# Fitting a minibinder to a pentacotripeptide-repeat surface

The surface covered by this binder lay toward the N-terminal end of the target, across neighboring helices and a connecting loop. It mixed leucines, methionines and aromatic rings with charged and hydroxyl-bearing side chains. The target was the pentacotripeptide-repeat region of a PRORP domain-containing protein from Pentapetalae, and the binder was an 81-residue miniprotein.

Target sequence: MGKDGRLDTLMKLYMEMQGYSFRPSAPMYVSMIESYVKAGKLDAALRLWDEMKRVDFRPNFGLYTMIVESHAKSGKLDTAMSTFTDMEKAGFLPTSSTYSCLLEMHAASG

Starting binder: PPPEDEEGLSPEARERRRRQYRAFESLFFLGGAYVRAFNEGTLTPADRARLEREAERALAQLDPDTDVARLRRLMFSLPDN

Modelled complex:
């Protein structure tokens, strides 16, 4: 729990919006996903990530990088590699840090 | 994105819904910024004053039946009054 007051506040405001039947905007999805990643709640972050794409909001470069690297560092190889492939198909060029994370994970697997 | 329940609303009602949506979205980001800066110890008095002014402008755009005091508490993590 600790210092994650931002996640608690963001989720409560999100729930207030749902009470008015308002759908989150793309920047709101980004903020919530970032908060869940920082809290180490990667499964929750991935569910919001999938929902963001399902409603046709295109993730930006920073969000792709965050999902790939967070899952790579947590040993979730399948999610990291799948998201990396989608990142390239979306036309984004991964950073050297992202490649390093994936190469390290791939070498450890094989 | 537009509010999902605009079907059947007058032009004035649609604009009111969209204004309320934009106000809630603004409060979401202002609240997040406020709490993050407070928790990290980086909230200067000038930044706090700016965030509070922006938040009050957004709260003023909400429909009259909205519990503004509750939203203010959620946004700033203030004690109950």
């Amino acid at each position: 729990m600790g210092k994650d007051g931002r996640l608690d506040t963001l989720m409560k405001l999100y729930m207030e919006m749902q009470g008015y039947s308002f759908r989150p905007s793309a920047p709101m999805y980004v903020s919530m996903i970032e908060s869940y990643v920082k809290a180490g709640k990667l499964d929750a972050a991935l569910r919001l990530w999938d929902e963001m794409k399902r409603v046709d909001f295109r993730p930006n470069f920073g969000l792709y990088t965050m999902i790939v690297e967070s899952h790579a560092k947590s040993g979730k190889l399948d999610t990291a590699m799948s998201t990396f492939t989608d990142m390239e198909k979306a036309g984004f060029l991964p950073t050297s840090s992202t490649y390093s994370c994936l190469l390290e994970m791939h070498a450890a697997s094989g | 994105p537009p509010p999902e329940d605009e079907e059947g609303l007058s032009p004035e009602a649609r604009e009111r819904r969209r204004r309320q949506y934009r106000a809630f979205e603004s409060l979401f980001f202002l609240g997040g910024a406020y709490v993050r800066a407070f928790n990290e110890g980086t909230l200067t008095p000038a930044d706090r004053a700016r965030l509070e002014r922006e938040a009050e402008r957004a709260l003023a755009q909400l429909d009259p039946d909205t519990d503004v005091a509750r939203l203010r508490r959620l946004m700033f993590s203030l004690p109950d009054n």

The binder's first helix ran across target L10, M17, F22 and M28, while its third lay against target K12, L13 and E16. Each round mutated the best design so far, the incumbent, and was compared with it. All structures and changes in binding came from computation, and none was measured.

## Round 1: F24→E

The mutation F24→E brought a large predicted loss. In the starting binder, F24 rested on target M17, Y20 and F22, a cluster of sulfur and aromatic rings. The glutamate variant could not be placed reliably, so its contacts were unknown. A carboxylate would probably pay heavily for shedding water in such greasy surroundings.

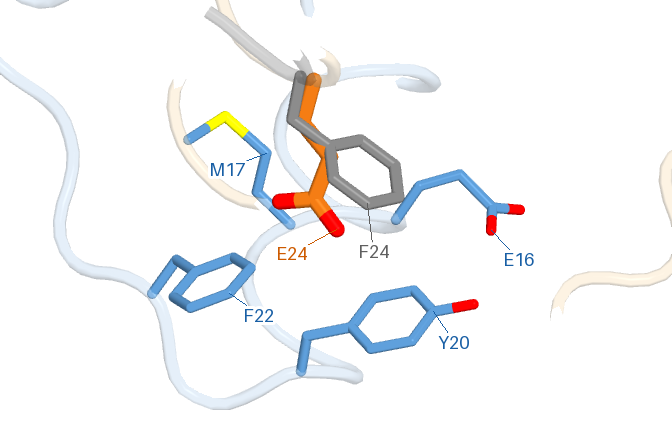
F24→E near target E16, M17, Y20 and F22, with the variant overlaid on the earlier pose, the old side chain gray, the new one orange and target residues blue. Dashes in these pictures mark polar contacts in a single prediction; the text goes by what most predictions agree on, which may be fewer bonds.

## Round 2: F29→P and N39→H

Together, F29→P and N39→H were computed to be unfavorable. Binder F29 had lain against target P27 and M28, whereas N39 only grazed target K3 and R6. No dependable binding geometry emerged for the variant. Proline may have disrupted the first helix, but its effect could not be separated from that of the histidine.

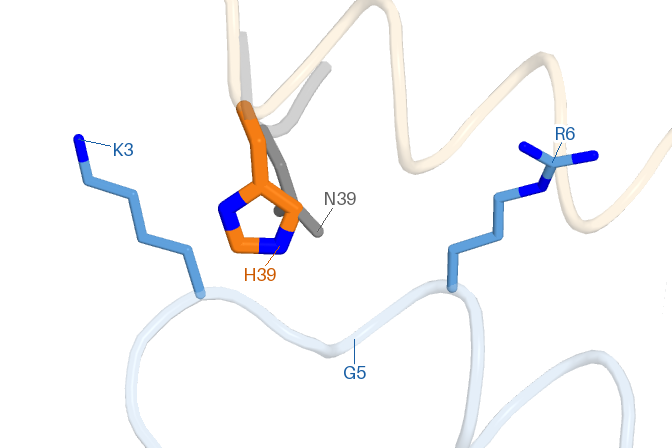
N39→H near target K3, G5 and R6, with the variant overlaid on the earlier pose.

## Round 3: E25→Q

A predicted loss followed E25→Q. The binder's glutamate had hydrogen-bonded to target S25 and leaned on M28, while the glutamine variant's placement was uncertain. Glutamine keeps nearly the same shape without the charge, which suggested that the carboxylate mattered, perhaps as a strong acceptor for the serine hydroxyl.

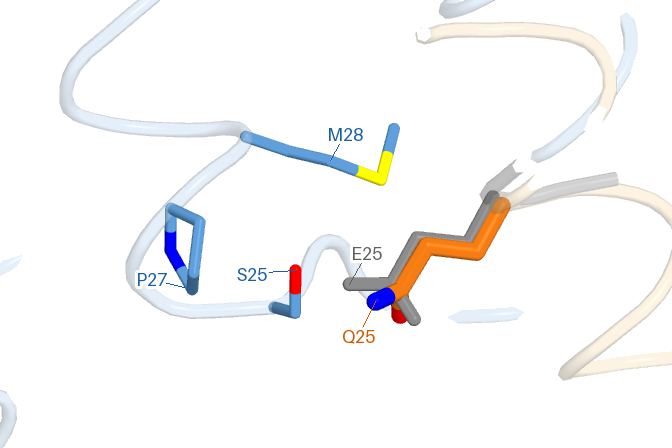
E25→Q beside target S25, P27 and M28.

## Round 4: F24→Y

F24→Y was computed to be unfavorable, though less severely than glutamate at this position. The model gave no trustworthy arrangement to compare with phenylalanine's fit against target M17, Y20 and F22. Tyrosine adds only a hydroxyl, so the cluster may have had little tolerance for a polar tip or a longer rigid side chain.

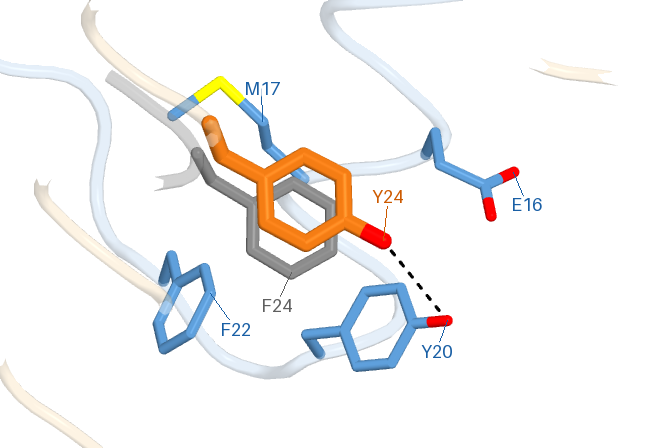
F24→Y beside target E16, M17, Y20 and F22.

## Round 5: Y21→D

Y21→D produced a predicted gain and was carried forward. The binder's tyrosine had touched target M17 and F22 and hydrogen-bonded to the backbone of R23 and S25. Aspartate kept only the F22 contact, and binder P3, Q20 and L71 also gave up contacts.

This thinner interface did not account for the improvement. One possibility was that a small acid suited the neighborhood of target R23, with which D21 formed a salt bridge in some later models.

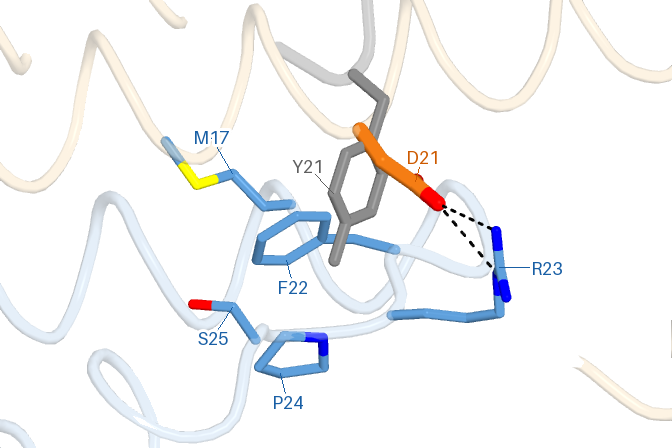
Y21→D beside target M17, F22, R23, P24 and S25.

## Round 6: N39→D

N39→D was computed to be favorable, and the variant became the incumbent. Binder N39 had rested against target K3. Aspartate preserved that contact and added a salt bridge to target R6, although binder E25 drew away from target M28. Since the two side chains are almost the same size, the benefit plausibly came from placing negative charge at this basic end of the surface.

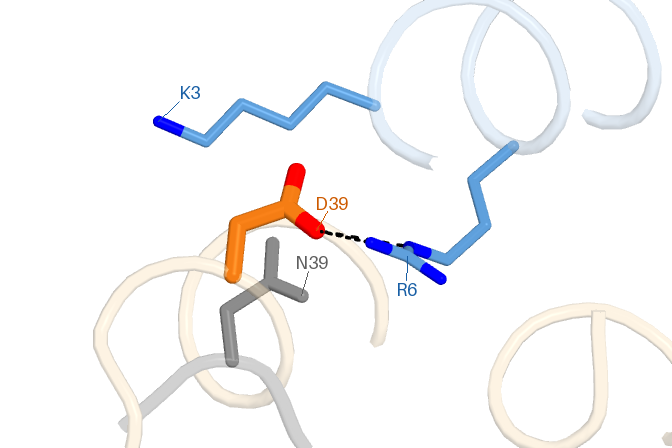
N39→D beside target K3 and R6.

## Round 7: R17→A and E25→L

Combining R17→A with E25→L led to a large predicted loss. In the incumbent, binder R17 hydrogen-bonded to the backbone of target S21 and lay against R23 despite their like charges, while binder E25 bonded to target S25. The variant's position could not be established. Neither new side chain can hydrogen-bond, and either substitution, or both, could have loosened the hold on the target's loop.

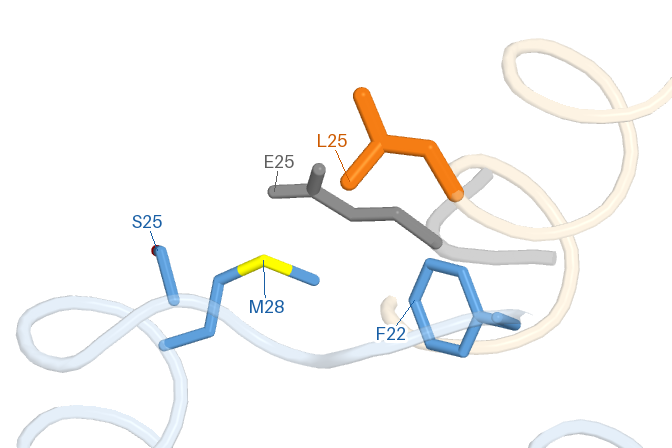
E25→L beside target F22, S25 and M28.

## Round 8: F24→V and F28→L

The pair F24→V and F28→L was computed to be strongly unfavorable. Binder F24 had covered target M17, Y20 and F22, and binder F28 had reached target L10, M11, Y14, M28 and M32. The variant found no well-defined placement. Both replacements were hydrophobic but smaller, suggesting that nonpolar character was insufficient without enough reach to fill the center of the interface.

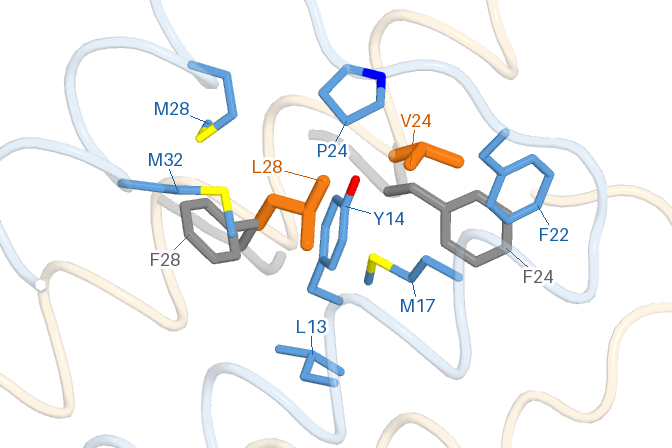
F24→V and F28→L among target L13, Y14, M17, F22, P24, M28 and M32.

## Round 9: E25→H

E25→H registered a predicted loss. Histidine retained the hydrogen bond to target S25, added one to its backbone and settled against target F22. Elsewhere, binder L71 regained target E16, but binder D5 and D21 lost their salt bridges to target R23. As with glutamine, a side chain capable of hydrogen bonding failed to substitute for the acid, and here the local additions may have cost better interactions nearby.

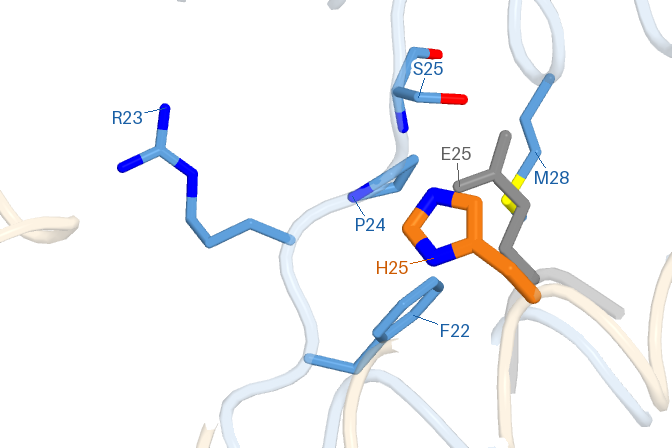
E25→H beside target F22, R23, P24, S25 and M28.

## Round 10: F29→I

F29→I was computed to be unfavorable. The binder's phenylalanine had touched target M28 and S31, whereas isoleucine made no lasting contact. Binder E25 recovered its contact with target M28, but D21 lost target R23 and F28 lost target M11. Isoleucine branches close to the backbone, and that shape may have sat awkwardly in the helix and disturbed its neighbors.

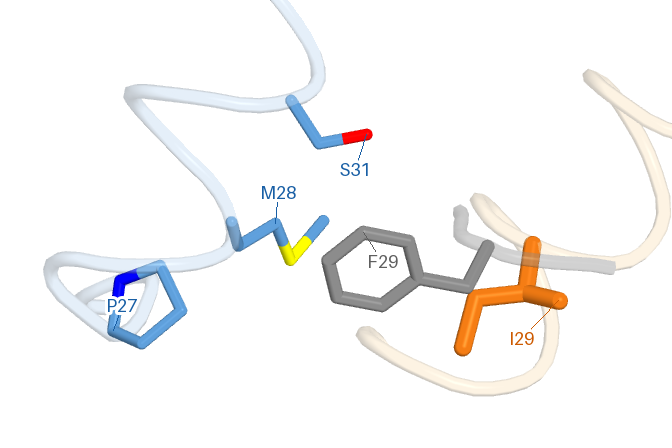
F29→I beside target P27, M28 and S31.

## Round 11: F38→R

With F38→R, predicted binding was essentially unchanged, and the incumbent stayed. Binder F38 had lain on target R6, but arginine found no stable partner. Binder D39 also lost target K3 and R6, while P3, E25 and V35 picked up contacts with target R23, M28 and T9, respectively. These shifts may have offset one another.

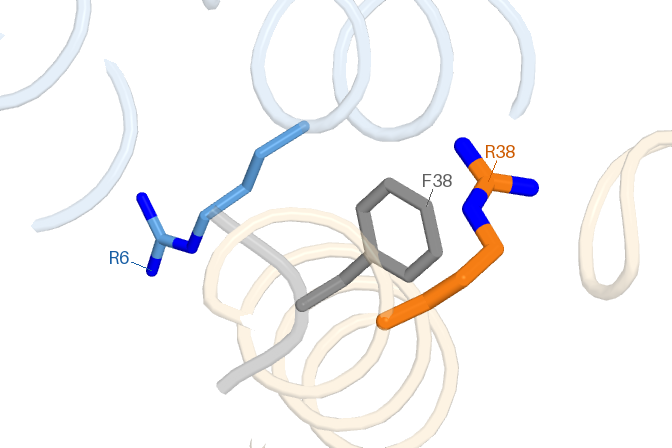
F38→R beside target R6.

## Round 12: E6→D and G32→L

E6→D and G32→L together yielded a predicted gain, and both were kept. Shortening the binder's loop glutamate removed its salt bridge to target R23 in this model. At binder position 32, glycine had scarcely reached target L10, whereas leucine nestled against it. Binder E25 and L71 regained target M28 and E16, respectively, while D21 lost its bridge to target R23.

Leucine offered the more natural explanation, because it adds nonpolar surface and favors a helix more than glycine does. Neither mutation was tested alone, however.

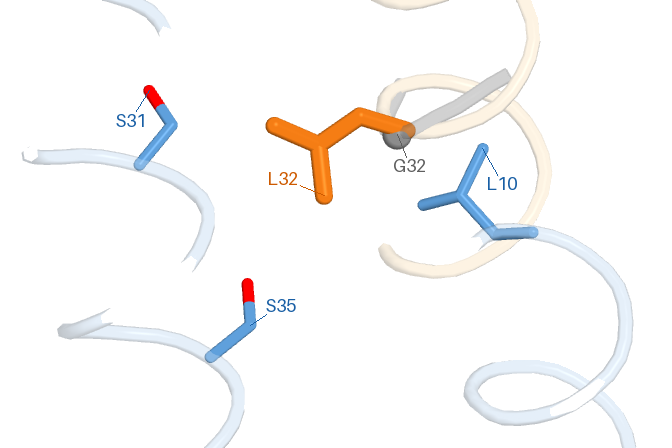
G32→L beside target L10, S31 and S35.

## Round 13: V35→D

The outcome of V35→D was a predicted loss. Valine had rested on target R6, and aspartate formed a salt bridge with it while also touching target L10. Meanwhile, binder L32 lost target L10, and binder L78 lost both T9 and L10. Even a restored bridge from binder D21 to target R23 did not compensate. An acid had helped one helical turn away, at position 39, but here it seemed to intrude on hydrophobic packing.

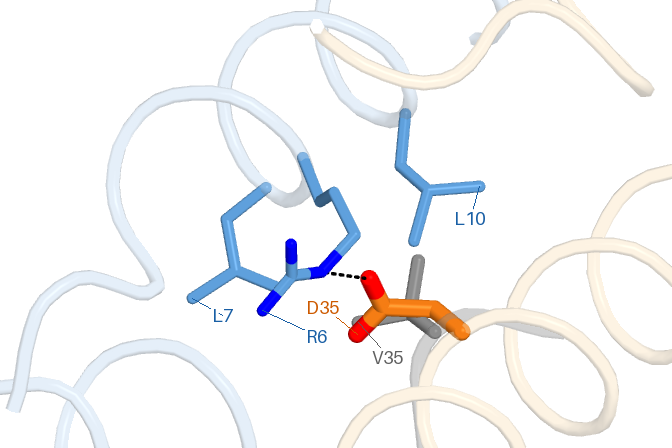
V35→D beside target R6, L7 and L10.

## Round 14: E25→F and R70→Y

E25→F with R70→Y was computed to be highly unfavorable. Binder position 25 exchanged its hydrogen bond to target S25 and its contact with M28 for a glancing approach to F22 and S25. Binder Y70 still touched target E16 but could not reproduce arginine's salt bridge. New contacts from binder F28, L74 and L78 apparently could not repay these polar losses, whose individual costs remained unknown.

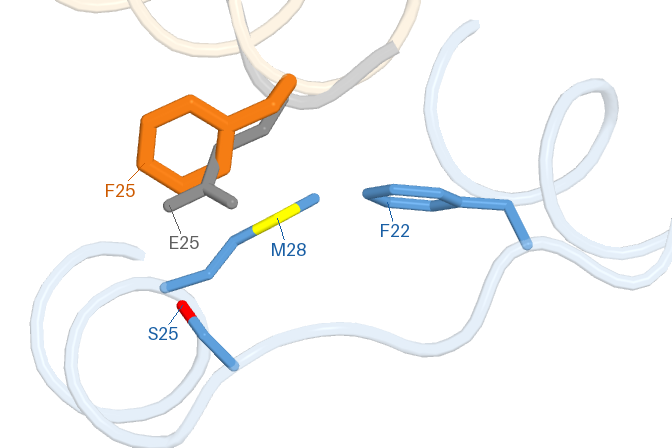
E25→F beside target F22, S25 and M28.

## Round 15: F38→K

F38→K was computed to be about neutral and was not retained. Lysine lay against target R6 as phenylalanine had, with no changes elsewhere. Taken with the arginine result, this suggested that binder position 38 did not need an aromatic ring and could tolerate positive charge.

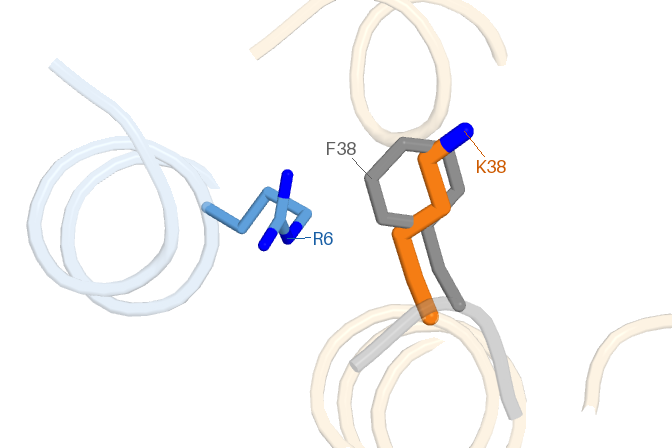
F38→K beside target R6.

## Round 16: F24→I and F28→L

A large predicted loss accompanied F24→I and F28→L. Binder I24 kept target M17 and F22 but no longer reached Y20. Binder L28 kept target M28 and M32 and traded L10 for Y14 and M17. Contacts also shifted along the rest of the helix, with binder D21 leaving target F22 and V35 meeting target L7.

The smaller pair appeared to seat the helix less well. Both this round and round 8 combined F28→L with a beta-branched residue at 24, so the cost could not be assigned to either position.

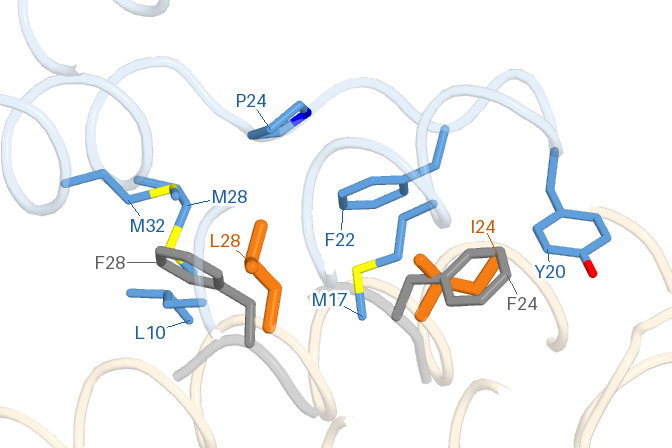
F24→I and F28→L among target L10, M17, Y20, F22, P24, M28 and M32.

## Round 17: T66→V

T66→V gave no clear predicted gain or loss, leaving the incumbent in place. Both threonine and the similarly shaped valine rested on target Y20, and binder L27 acquired a contact with target M17. The hydroxyl in this binder loop therefore seemed dispensable.

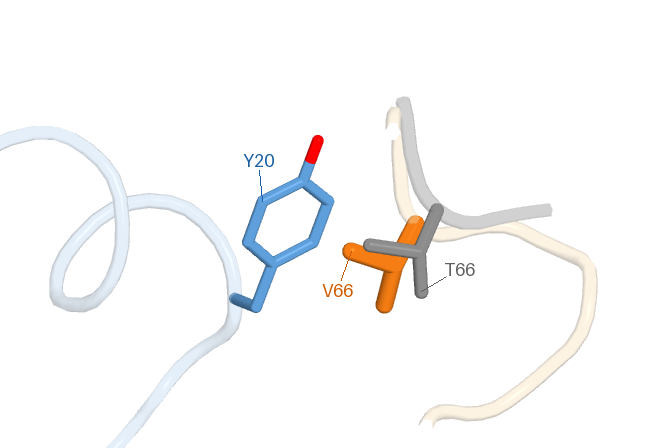
T66→V beside target Y20.

## Round 18: F24→M and F29→L

F24→M with F29→L was computed to be favorable, and both were adopted. Methionine preserved the contacts with target M17, Y20 and F22. Binder L29 merely brushed target M28 and S31, where phenylalanine had lain on P27 and M28. Binder D21 gained a hydrogen bond to the backbone of target R23, and binder R17 moved against that arginine despite their like charges.

Long, flexible and nonpolar, methionine may have supplied the reach that valine and isoleucine lacked. Leucine suits a helix better than isoleucine or proline, which might have mattered more at 29 than direct contact. The gain could be credited only to the pair.

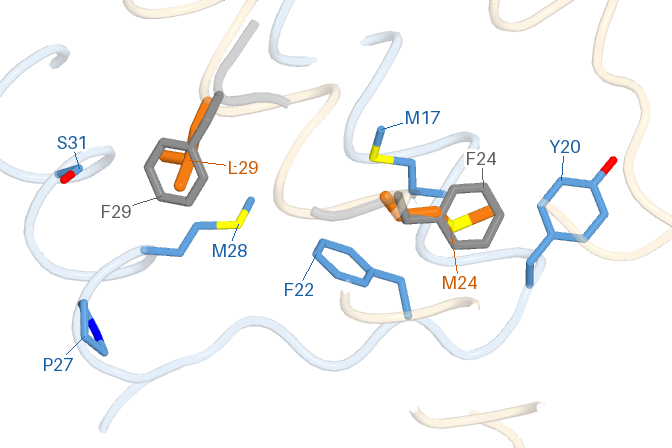
F24→M and F29→L among target M17, Y20, F22, P27, M28 and S31.

## The resulting design

The round 18 variant was the overall best, carrying E6→D, Y21→D, F24→M, F29→L, G32→L and N39→D. It showed a large predicted gain over the starting binder, with a confidently modelled interface in which binder D6 and D21 both formed salt bridges to target R23.

Final binder: PPPEDDEGLSPEARERRRRQDRAMESLFLLGLAYVRAFDEGTLTPADRARLEREAERALAQLDPDTDVARLRRLMFSLPDN

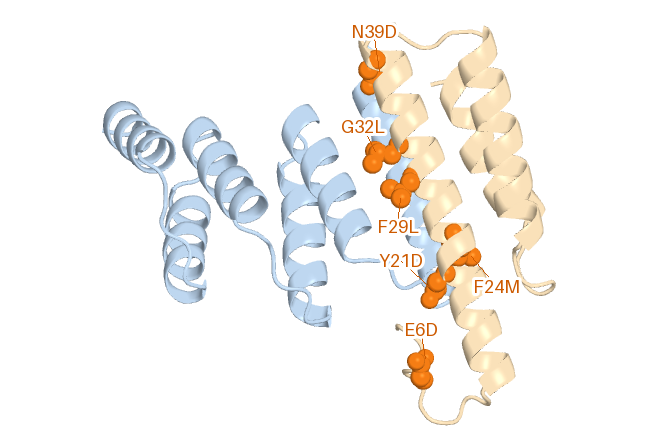
The final complex, with the target pale blue, the binder pale orange and side chains that differ from the start shown as orange spheres.

## What this target wanted from a binder

The predictions favored a hydrophobic center on the binder's first helix. Position 24 called for a nonpolar side chain, methionine or phenylalanine, long enough to span target M17, Y20 and F22. The best design kept F28 over target L10, Y14, M17, M28 and M32, with L32 and V35 extending the cover around target L10. On the third helix, L71, L74 and L78 added packing and R70 paired with target E16, although none was tested alone.

Around that center, the predictions favored specifically placed acids on the binder: aspartate at 21 near target R23, glutamate at 25 facing target S25, and aspartate at 39 near target K3 and R6. Binder positions 38 and 66 tolerated the replacements tried.

They argued against polar groups at binder position 24, shrinking 24 and 28 together, replacing E25, and putting isoleucine, or probably proline, at 29. They also disfavored an acid at 35, where a new salt bridge came at the expense of neighboring hydrophobic contacts.